An antibody Fv against an AlpA family transcriptional regulator

A phenylalanine on a strand, flanked by basic residues, was the most distinctive feature of this site on an AlpA family transcriptional regulator from Victivallis. The structures and the effects of substitutions all came from computation, not from experiment.

Target, possibly one domain of the protein: MIQPKTLDTLIQLATPLVACGALEQSELDELKVAVRQSKEDEGPKFPRLVRIQEAADYLGVSKKAIHDYIKDGKLKRIKFGHRSARITADSIAQFLQDSQK

Starting Fv: VH: QVQLQESGPGLVKPSETLSLTCTVSGGSISSGYSLWGWIRQPPGKGLEWIGSIDSSGSTLYNPSLKSRVTISVDTSKNQFSLKMNSMTAADTAVYYCARGDFYYDDDGDDLTFAGFMYWGQGTLVTVSS VL: QSALTQPPSVSGAPGQRVAISCTGSSANFGDDVYIHWYQQLPRTAPKLLIYGNNKRPSGVPDRFSGSQSGTSASLVITGLQPEDEADYFCQSWQGDDGTSVFGTGTKVTVL

Backbone model:
Amino acid sequence: MIQPKTLDTLIQLATPLVACGALEQSELDELKVAVRQSKEDEGPKFPRLVRIQEAADYLGVSKKAIHDYIKDGKLKRIKFGHRSARITADSIAQFLQDSQK
Amino acid sequence: QVQLQESGPGLVKPSETLSLTCTVSGGSISSGYSLWGWIRQPPGKGLEWIGSIDSSGSTLYNPSLKSRVTISVDTSKNQFSLKMNSMTAADTAVYYCARGDFYYDDDGDDLTFAGFMYWGQGTLVTVSS
Amino acid sequence: QSALTQPPSVSGAPGQRVAISCTGSSANFGDDVYIHWYQQLPRTAPKLLIYGNNKRPSGVPDRFSGSQSGTSASLVITGLQPEDEADYFCQSWQGDDGTSVFGTGTKVTVL
């Protein structure tokens, strides 16, 4: 894996190549865009979310059971506000795996 | 830093479809825990949330508008968009795009919405024949 | 969906304290209610002042504070300054499916 510091250094080293005509400015601009996209794509991603009723339907349980699982730490949620929440799909998958053990 | 800019037509005919795009710079739509929203404000009136989308494509919509609203994200262009069908004079408003982040609440285990921290400057959309 | 009710206006002299209420139904205010507050200067976009009832984003002066109790939330401005003359909106999320609702708005006038 190329470290972000290395990518920044390579961009700095490429800049004088434009001045001497060895590289077109448009080519340097394309490189900067590609490097920026590579750095941004390595950040955490927003998890896939499932409505509380959909989670209840999928697991074959009541909404109350879903809330109890959240309280017990067996399912994870993202909250928007009072009673407004969604369940992470990964925690549902983990819950099912743990139940098979 | 993070900047948002609305773009699209300022004038829409009644019954036509509004299409707006929000271009994000100084940050990536595809990463982080952020919610991307559309909010409108009729002239001289209050704020109305239209809907929101995350980078996974999951949406939340105002129930009173849901039947005619579609919000989408294009991570390759670092943009998200609003389409609103069947426009009427009542839809004349300033339309804002916004980004909201999440924080861990006081109990420490739940990511919780932290309000809309970043806003575009708004674009006036007038519905007139 | 329910509006959050705010007084249409409040006023105060420079240096004074003003408070803005944001009132919802008992169904919308409970143990984990999170109220956000926005300032809107004339002809500008809203600016987040308070999130999660009482938290200030970086750059917001500590003369702005928020609280929530029962079916009401409050934004307090101490040491009122002329640049605080603006519209103020509260916001919360309601319902299992998640509907974001803004308050009716309050105009603060500095006398």
């Amino acid at each position: 894996m190329i470290q972000p510091k290395t990518l920044d250094t390579l961009i700095q080293l490429a800049t004088p190549l434009v001045a001497c005509g060895a590289l077109e400015q448009s080519e340097l601009d394309e490189l900067k865009v590609a490097v920026r996209q590579s750095k941004e794509d390595e950040g955490p991603k927003f998890p896939r979310l499932v409505r509380i009723q959909e989670a209840a339907d999928y697991l074959g349980v009541s909404k109350k059971a879903i809330h109890d699982y959240i309280k017990d730490g067996k399912l994870k949620r993202i909250k928007f506000g009072h009673r407004s929440a969604r369940i992470t799909a990964d925690s549902i998958a983990q819950f099912l795996q743990d139940s098979q053990k | 830093q993070v900047q948002l800019q609305e773009s699209g037509p300022g004038l829409v005919k009644p019954s036509e479809t509004l299409s707006l795009t929000c271009t994000v710079s100084g940050g990536s739509i595809s990463s982080g825990y952020s919610l991307w929203g559309w909010i409108r404000q009729p002239p001289g009136k209050g704020l109305e949330w239209i809907g929101s989308i995350d980078s996974s494509g999951s949406t939340l919509y105002n129930p009173s508008l849901k039947s005619r609203v579609t919000i989408s994200v294009d991570t390759s262009k670092n943009q998200f968009s609003l389409k609103m069908n069947s426009m009427t004079a009542a839809d004349t408003a300033v339309y804002y795009c916004a980004r909201g982040d999440f924080y861990y609440d006081d109990d420490g285990d739940d990511l919780t919405f932290a309000g809309f921290m970043y806003w575009g400057q708004g674009t006036l959309v007038t519905v007139s024949s | 969906q329910s509006a959050l009710t705010q007084p249409p206006s409040v006023s105060g002299a420079p240096g004074q304290r003003v408070a803005i209420s944001c009132t919802g139904s008992s169904a919308n205010f409970g143990d984990d209610v999170y109220i956000h507050w926005y300032q809107q200067l004339p002809r500008t976009a809203p600016k987040l002042l308070i999130y999660g009832n009482n938290k200030r984003p970086s750059g917001v002066p500590d003369r702005f504070s928020g609280s929530q109790s029962g079916t009401s939330a409050s934004l307090v401005i101490t040491g009122l300054q002329p640049e605080d003359e603006a519209d103020y909106f509260c916001q919360s999320w309601q319902g299992d499916d998640g509907t974001s609702v803004f308050g009716t708005g309050t105009k603060v006038t500095v006398l």

Numbering is sequential along each chain rather than by an antibody scheme, and residues given without a chain are the target's. The phenylalanine, F80, formed a hydrophobic patch with I78 and loop residue F46, bordered by R51, K63, R77, K79, H82 and R86. Each variant was compared with the parent, the best design up to that point.

The first variant was heavy-chain T112->L + light-chain D97->Y. The threonine, in CDR-H3, had rested against K79, while the aspartate, in CDR-L3, had formed a salt bridge with R51 and used its backbone to hydrogen-bond to R86. Checked in silico, the pair looked like a large downgrade. No reliable complex emerged, so new contacts could not be read. Losing the charge opposite R51 may have contributed, as may crowding at K79.

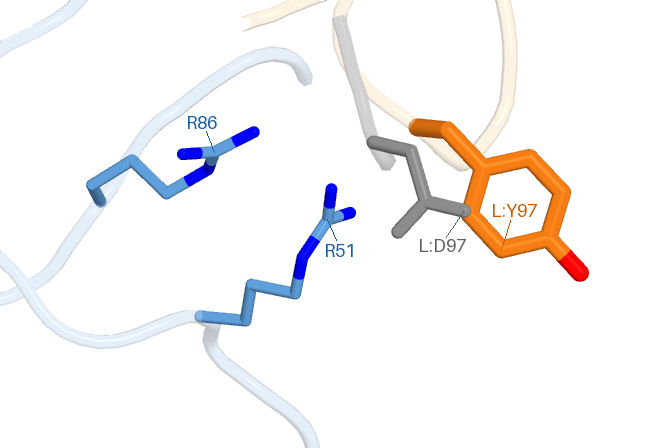
Light-chain D97->Y near R51 and R86, with the old side chain gray, the new one orange and target residues blue. Each close-up shows one of several predicted models, with close polar atoms joined by dashes; only those that persist from model to model count as bonds in the text.

In heavy-chain S55->W + light-chain D96->W, the CDR-H2 serine had only grazed F46, and the CDR-L3 aspartate had paired with K63 on a helix. The substitutions greatly impaired predicted binding, and the Fv could not be placed with confidence. Tryptophan cannot replace a salt bridge and may have been too bulky at either position.

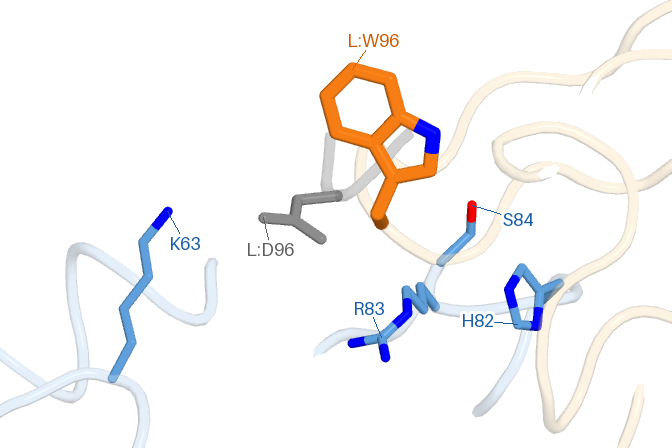
Light-chain D96->W near K63, H82, R83 and S84.

Heavy-chain L60->F + light-chain D97->T changed a CDR-H2 leucine lying against F80 and R86, along with the aspartate facing R51. Built from the parent, it was predicted to be much the weaker binder and gave no dependable pose. Threonine, like tyrosine earlier, removed the charge at light-chain 97, though a rigid ring at heavy-chain 60 could also have fitted poorly.

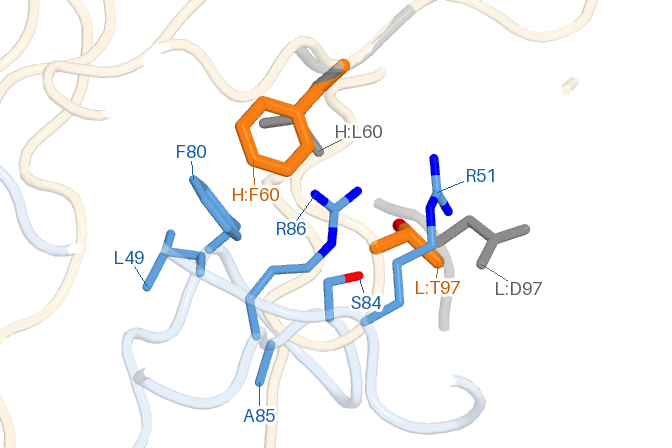
Heavy-chain L60->F + light-chain D97->T near R51, F80 and R86.

Light-chain D32->L + W93->H replaced a CDR-L1 aspartate hydrogen-bonded to H82 and a CDR-L3 tryptophan packed against F80. Versus the parent, it was predicted to bind far worse. Its placement was uncertain, but leucine has no side-chain hydrogen bond to offer, and histidine would give F80 a smaller, more polar ring.

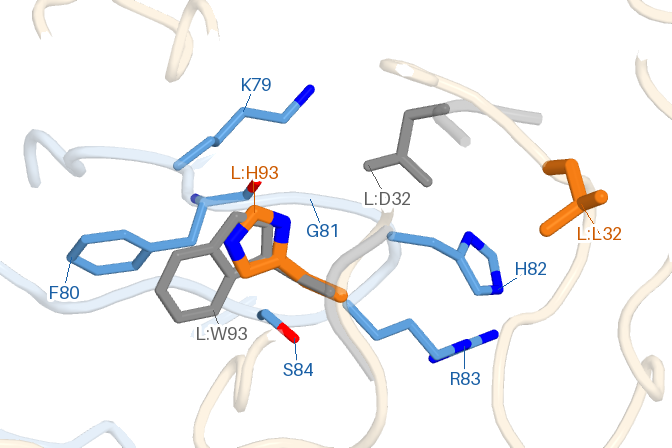
Light-chain D32->L + W93->H near F80, G81 and H82.

Heavy-chain T112->D + light-chain Y34->H altered neighbors of K79: the threonine had lain against it, and the CDR-L1 tyrosine had both packed on it and hydrogen-bonded to it. When assessed computationally, the variant fell far short of the parent, with no trustworthy pose. An acid beside a lysine might seem attractive, and the known contacts did not explain the result.

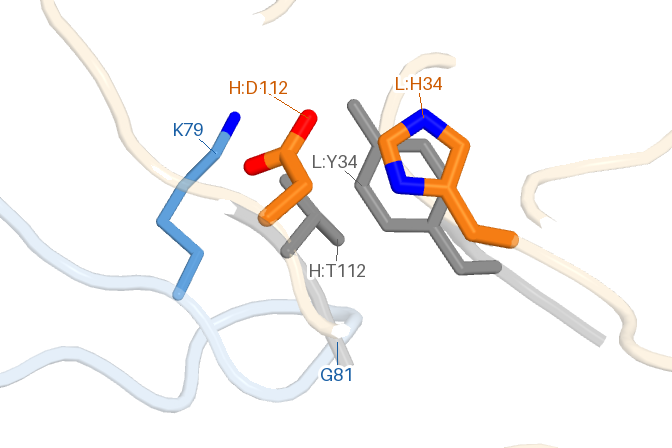
Heavy-chain T112->D + light-chain Y34->H near K79 and G81.

Heavy-chain S58->N + L60->Q lay within CDR-H2, where the serine had brushed L49 and the leucine had contacted F80 and R86. In silico this looked like an upgrade, and it became the parent. The asparagine packed against L49 and hydrogen-bonded to the backbone of P47 and L49, the glutamine kept the leucine's contacts, and heavy-chain S56 gained a hydrogen bond to the F46 backbone. Amides probably suited this edge of the patch, where the target's main chain was available for bonding.

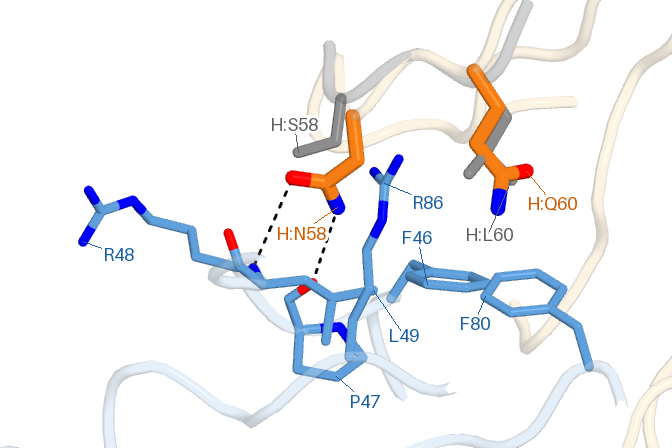
Heavy-chain S58->N + L60->Q near P47, L49, F80 and R86.

Heavy-chain F102->Y + light-chain G95->S involved a CDR-H3 ring nestled among F46, I78 and F80, and a CDR-L3 glycine whose backbone bonded to S84. These small additions sharply reduced predicted binding and left no credible complex. The tyrosine hydroxyl may have been buried without a partner, or the light-chain loop may have needed glycine's flexibility.

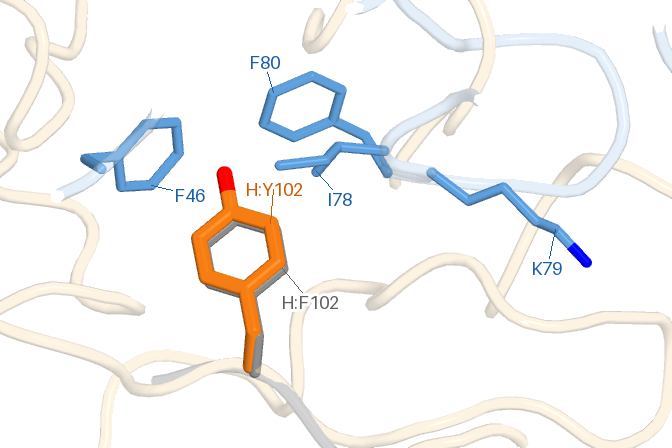
Heavy-chain F102->Y near F46, I78, K79 and F80.

In heavy-chain G32->D + light-chain D96->F, the CDR-H1 glycine had shared a main-chain hydrogen bond with P44, and the aspartate had been the partner of K63. The variant was modelled as a much weaker binder than its parent and could not be docked convincingly. An aromatic at light-chain 96 again removed a salt bridge, although replacing the glycine could also have distorted its loop.

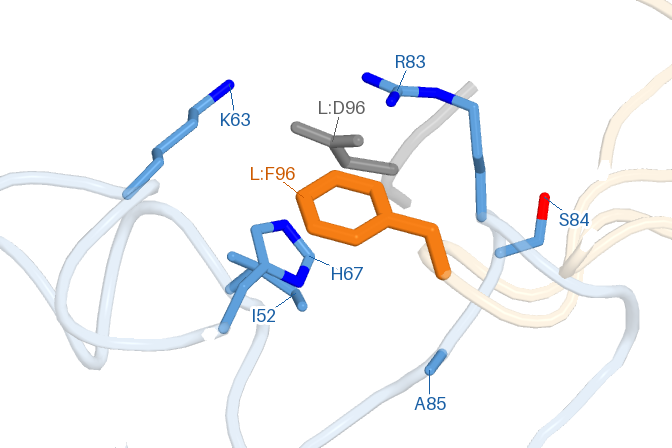
Light-chain D96->F near I52, K63 and H67.

Heavy-chain N58->D + light-chain W93->Y exchanged the asparagine bonded to the P47 and L49 backbone and the tryptophan against F80. Relative to the parent, computed binding was far worse, and the pose was unresolved. Aspartate cannot donate hydrogen bonds to backbone carbonyls as asparagine can, and tyrosine may have covered F80 less well.

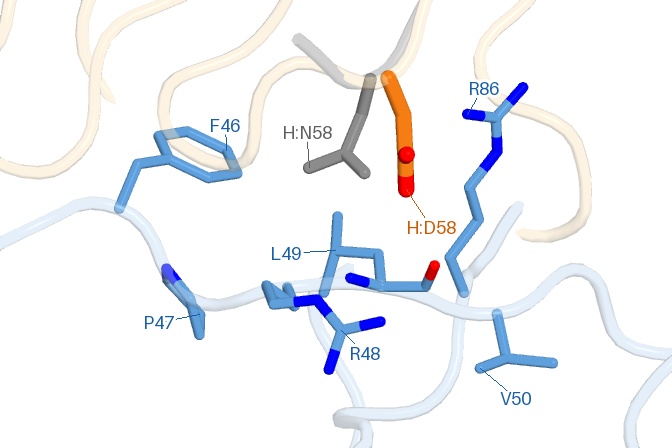
Heavy-chain N58->D near P47, R48 and L49.

Heavy-chain D54->L + D110->E changed a CDR-H2 aspartate pressed against F46 and a CDR-H3 aspartate that lay along R77 and K79, salt-bridged to the arginine. On assessment, it was predicted to outperform the parent and replaced it. The leucine reached both F46 and F80, and the glutamate formed salt bridges with both R77 and K79. A nonpolar side chain probably matched the aromatic patch better, while the longer acid could span the basic pair.

The pose also shifted. Heavy-chain N58 gained a hydrogen bond to R86, and the light-chain S26 backbone gained one to H82. Heavy-chain S56 traded its bond to F46 for packing, and heavy-chain Y33 and N58 lost their contacts with P47.

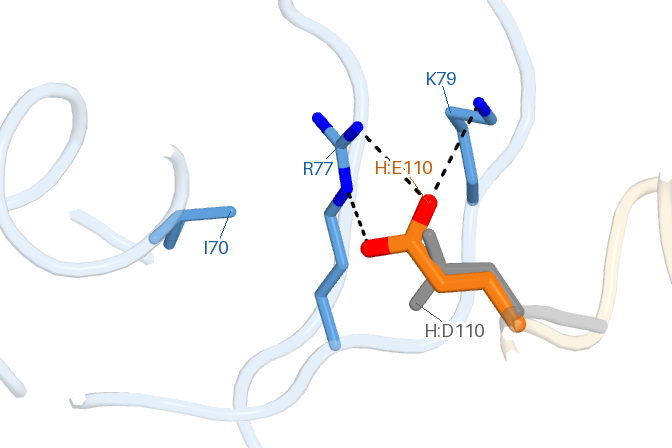
Heavy-chain D110->E near I70, R77 and K79.

Light-chain S26->T + Y34->S, both in CDR-L1, replaced the serine whose backbone bonded to H82 and the tyrosine that engaged K79. The computational check indicated an upgrade, so both were carried forward. The threonine kept the H82 bond, while the new serine only skimmed F80 and G81. Light-chain D32 gained a backbone hydrogen bond to K79, and heavy-chain E110 lost its salt bridge to that lysine. Removing the ring may have let the loop settle closer, though the contacts did not clearly explain the gain.

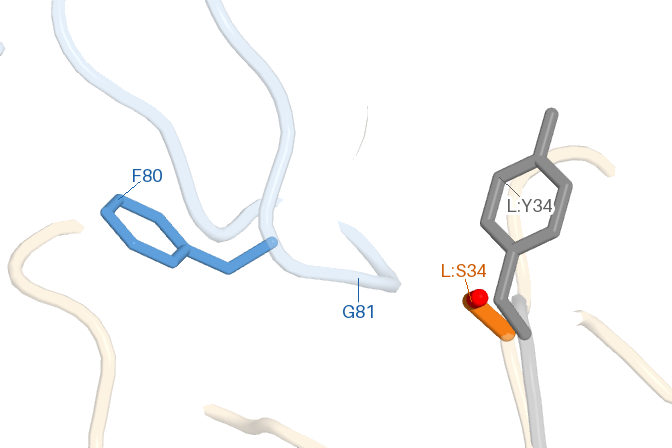
Light-chain Y34->S near F80 and G81.

Heavy-chain E110->Q + light-chain D97->F neutralized the glutamate paired with R77 and the aspartate that by now only bonded to R86 through its backbone. Predicted binding suffered severely, and no reliable pose was found. Glutamine kept the length but not the charge, which suggested that the R77 salt bridge mattered, though the phenylalanine could equally have been responsible.

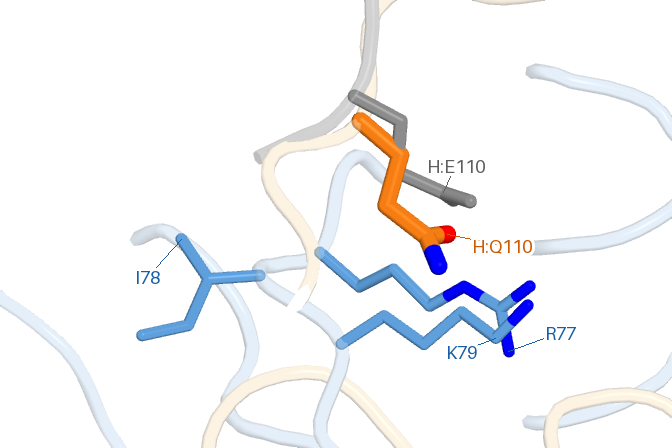
Heavy-chain E110->Q near R77, I78 and K79.

Light-chain D32->W + D97->Y combined the position beside R86 with one that had become a hub. In the parent, light-chain D32 formed a salt bridge with R77, packed against H82, and hydrogen-bonded to K79, H82 and the R83 backbone. The variant was expected to be by far the weaker binder, and its placement was unreliable. Tryptophan was unlikely to fit that compact polar network, and further negative charge was lost opposite a basic surface.

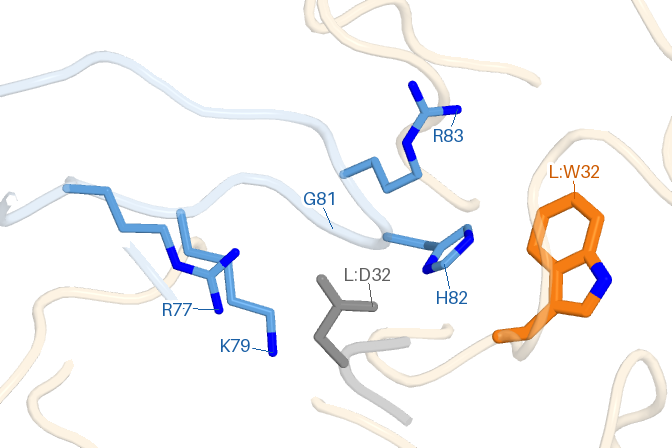
Light-chain D32->W near R77, K79, H82 and R83.

Heavy-chain S31->D + light-chain D32->E changed a CDR-H1 serine in faint contact with E42, P44 and K45, and lengthened the hub aspartate. Against the parent, it was predicted to bind far worse. The pose moved, leaving the new aspartate just grazing P44 and the glutamate just grazing H82. Heavy-chain Y33, L54 and S56 lost their packing on K45, I78 and F46, respectively. Charge alone seemed insufficient at light-chain 32, although an acid introduced near E42 may also have hurt.

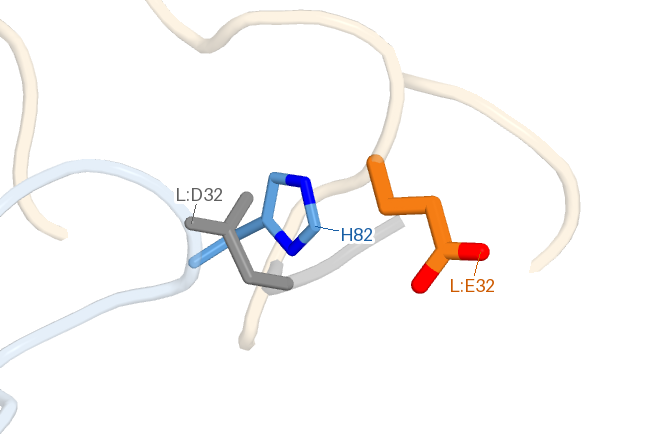
Light-chain D32->E near H82.

The best design carried heavy-chain D54->L + S58->N + L60->Q + D110->E and light-chain S26->T + Y34->S. It had a confidently modelled interface and was predicted to bind far better than the starting Fv.

Best design: VH: QVQLQESGPGLVKPSETLSLTCTVSGGSISSGYSLWGWIRQPPGKGLEWIGSILSSGNTQYNPSLKSRVTISVDTSKNQFSLKMNSMTAADTAVYYCARGDFYYDDDGDELTFAGFMYWGQGTLVTVSS VL: QSALTQPPSVSGAPGQRVAISCTGSTANFGDDVSIHWYQQLPRTAPKLLIYGNNKRPSGVPDRFSGSQSGTSASLVITGLQPEDEADYFCQSWQGDDGTSVFGTGTKVTVL

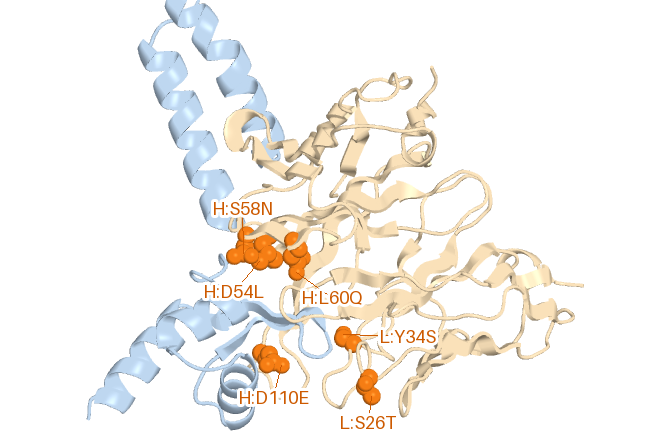
The final complex, with the target pale blue, the binder pale orange and side chains that differ from the start as orange spheres.

Because substitutions came in pairs, no single position's effect was isolated. Overall, the predictions favored nonpolar cover for F46, I78 and F80, supplied by heavy-chain L35, L54, F102, L111 and F113 and light-chain W93, with amides at heavy-chain 58 and 60 along the edge. They favored acids around the basic rim: glutamate at heavy-chain 110 for R77, and aspartate at light-chain 32 for R77 and H82, at 96 for K63 and H67, and at 97 near R86. Serine at light-chain 34 was compatible with this arrangement. Backbone hydrogen bonds also carried the interface, from heavy-chain L111 and F113 to K79, heavy-chain G32 to P44, and light-chain Q94 and G95 to S84.

The predictions disfavored variants that neutralized the rim acids, especially with aromatics, or lengthened light-chain D32. The same held for those that replaced either interface glycine or heavy-chain T112, or altered the rings of heavy-chain F102 and light-chain W93, even conservatively.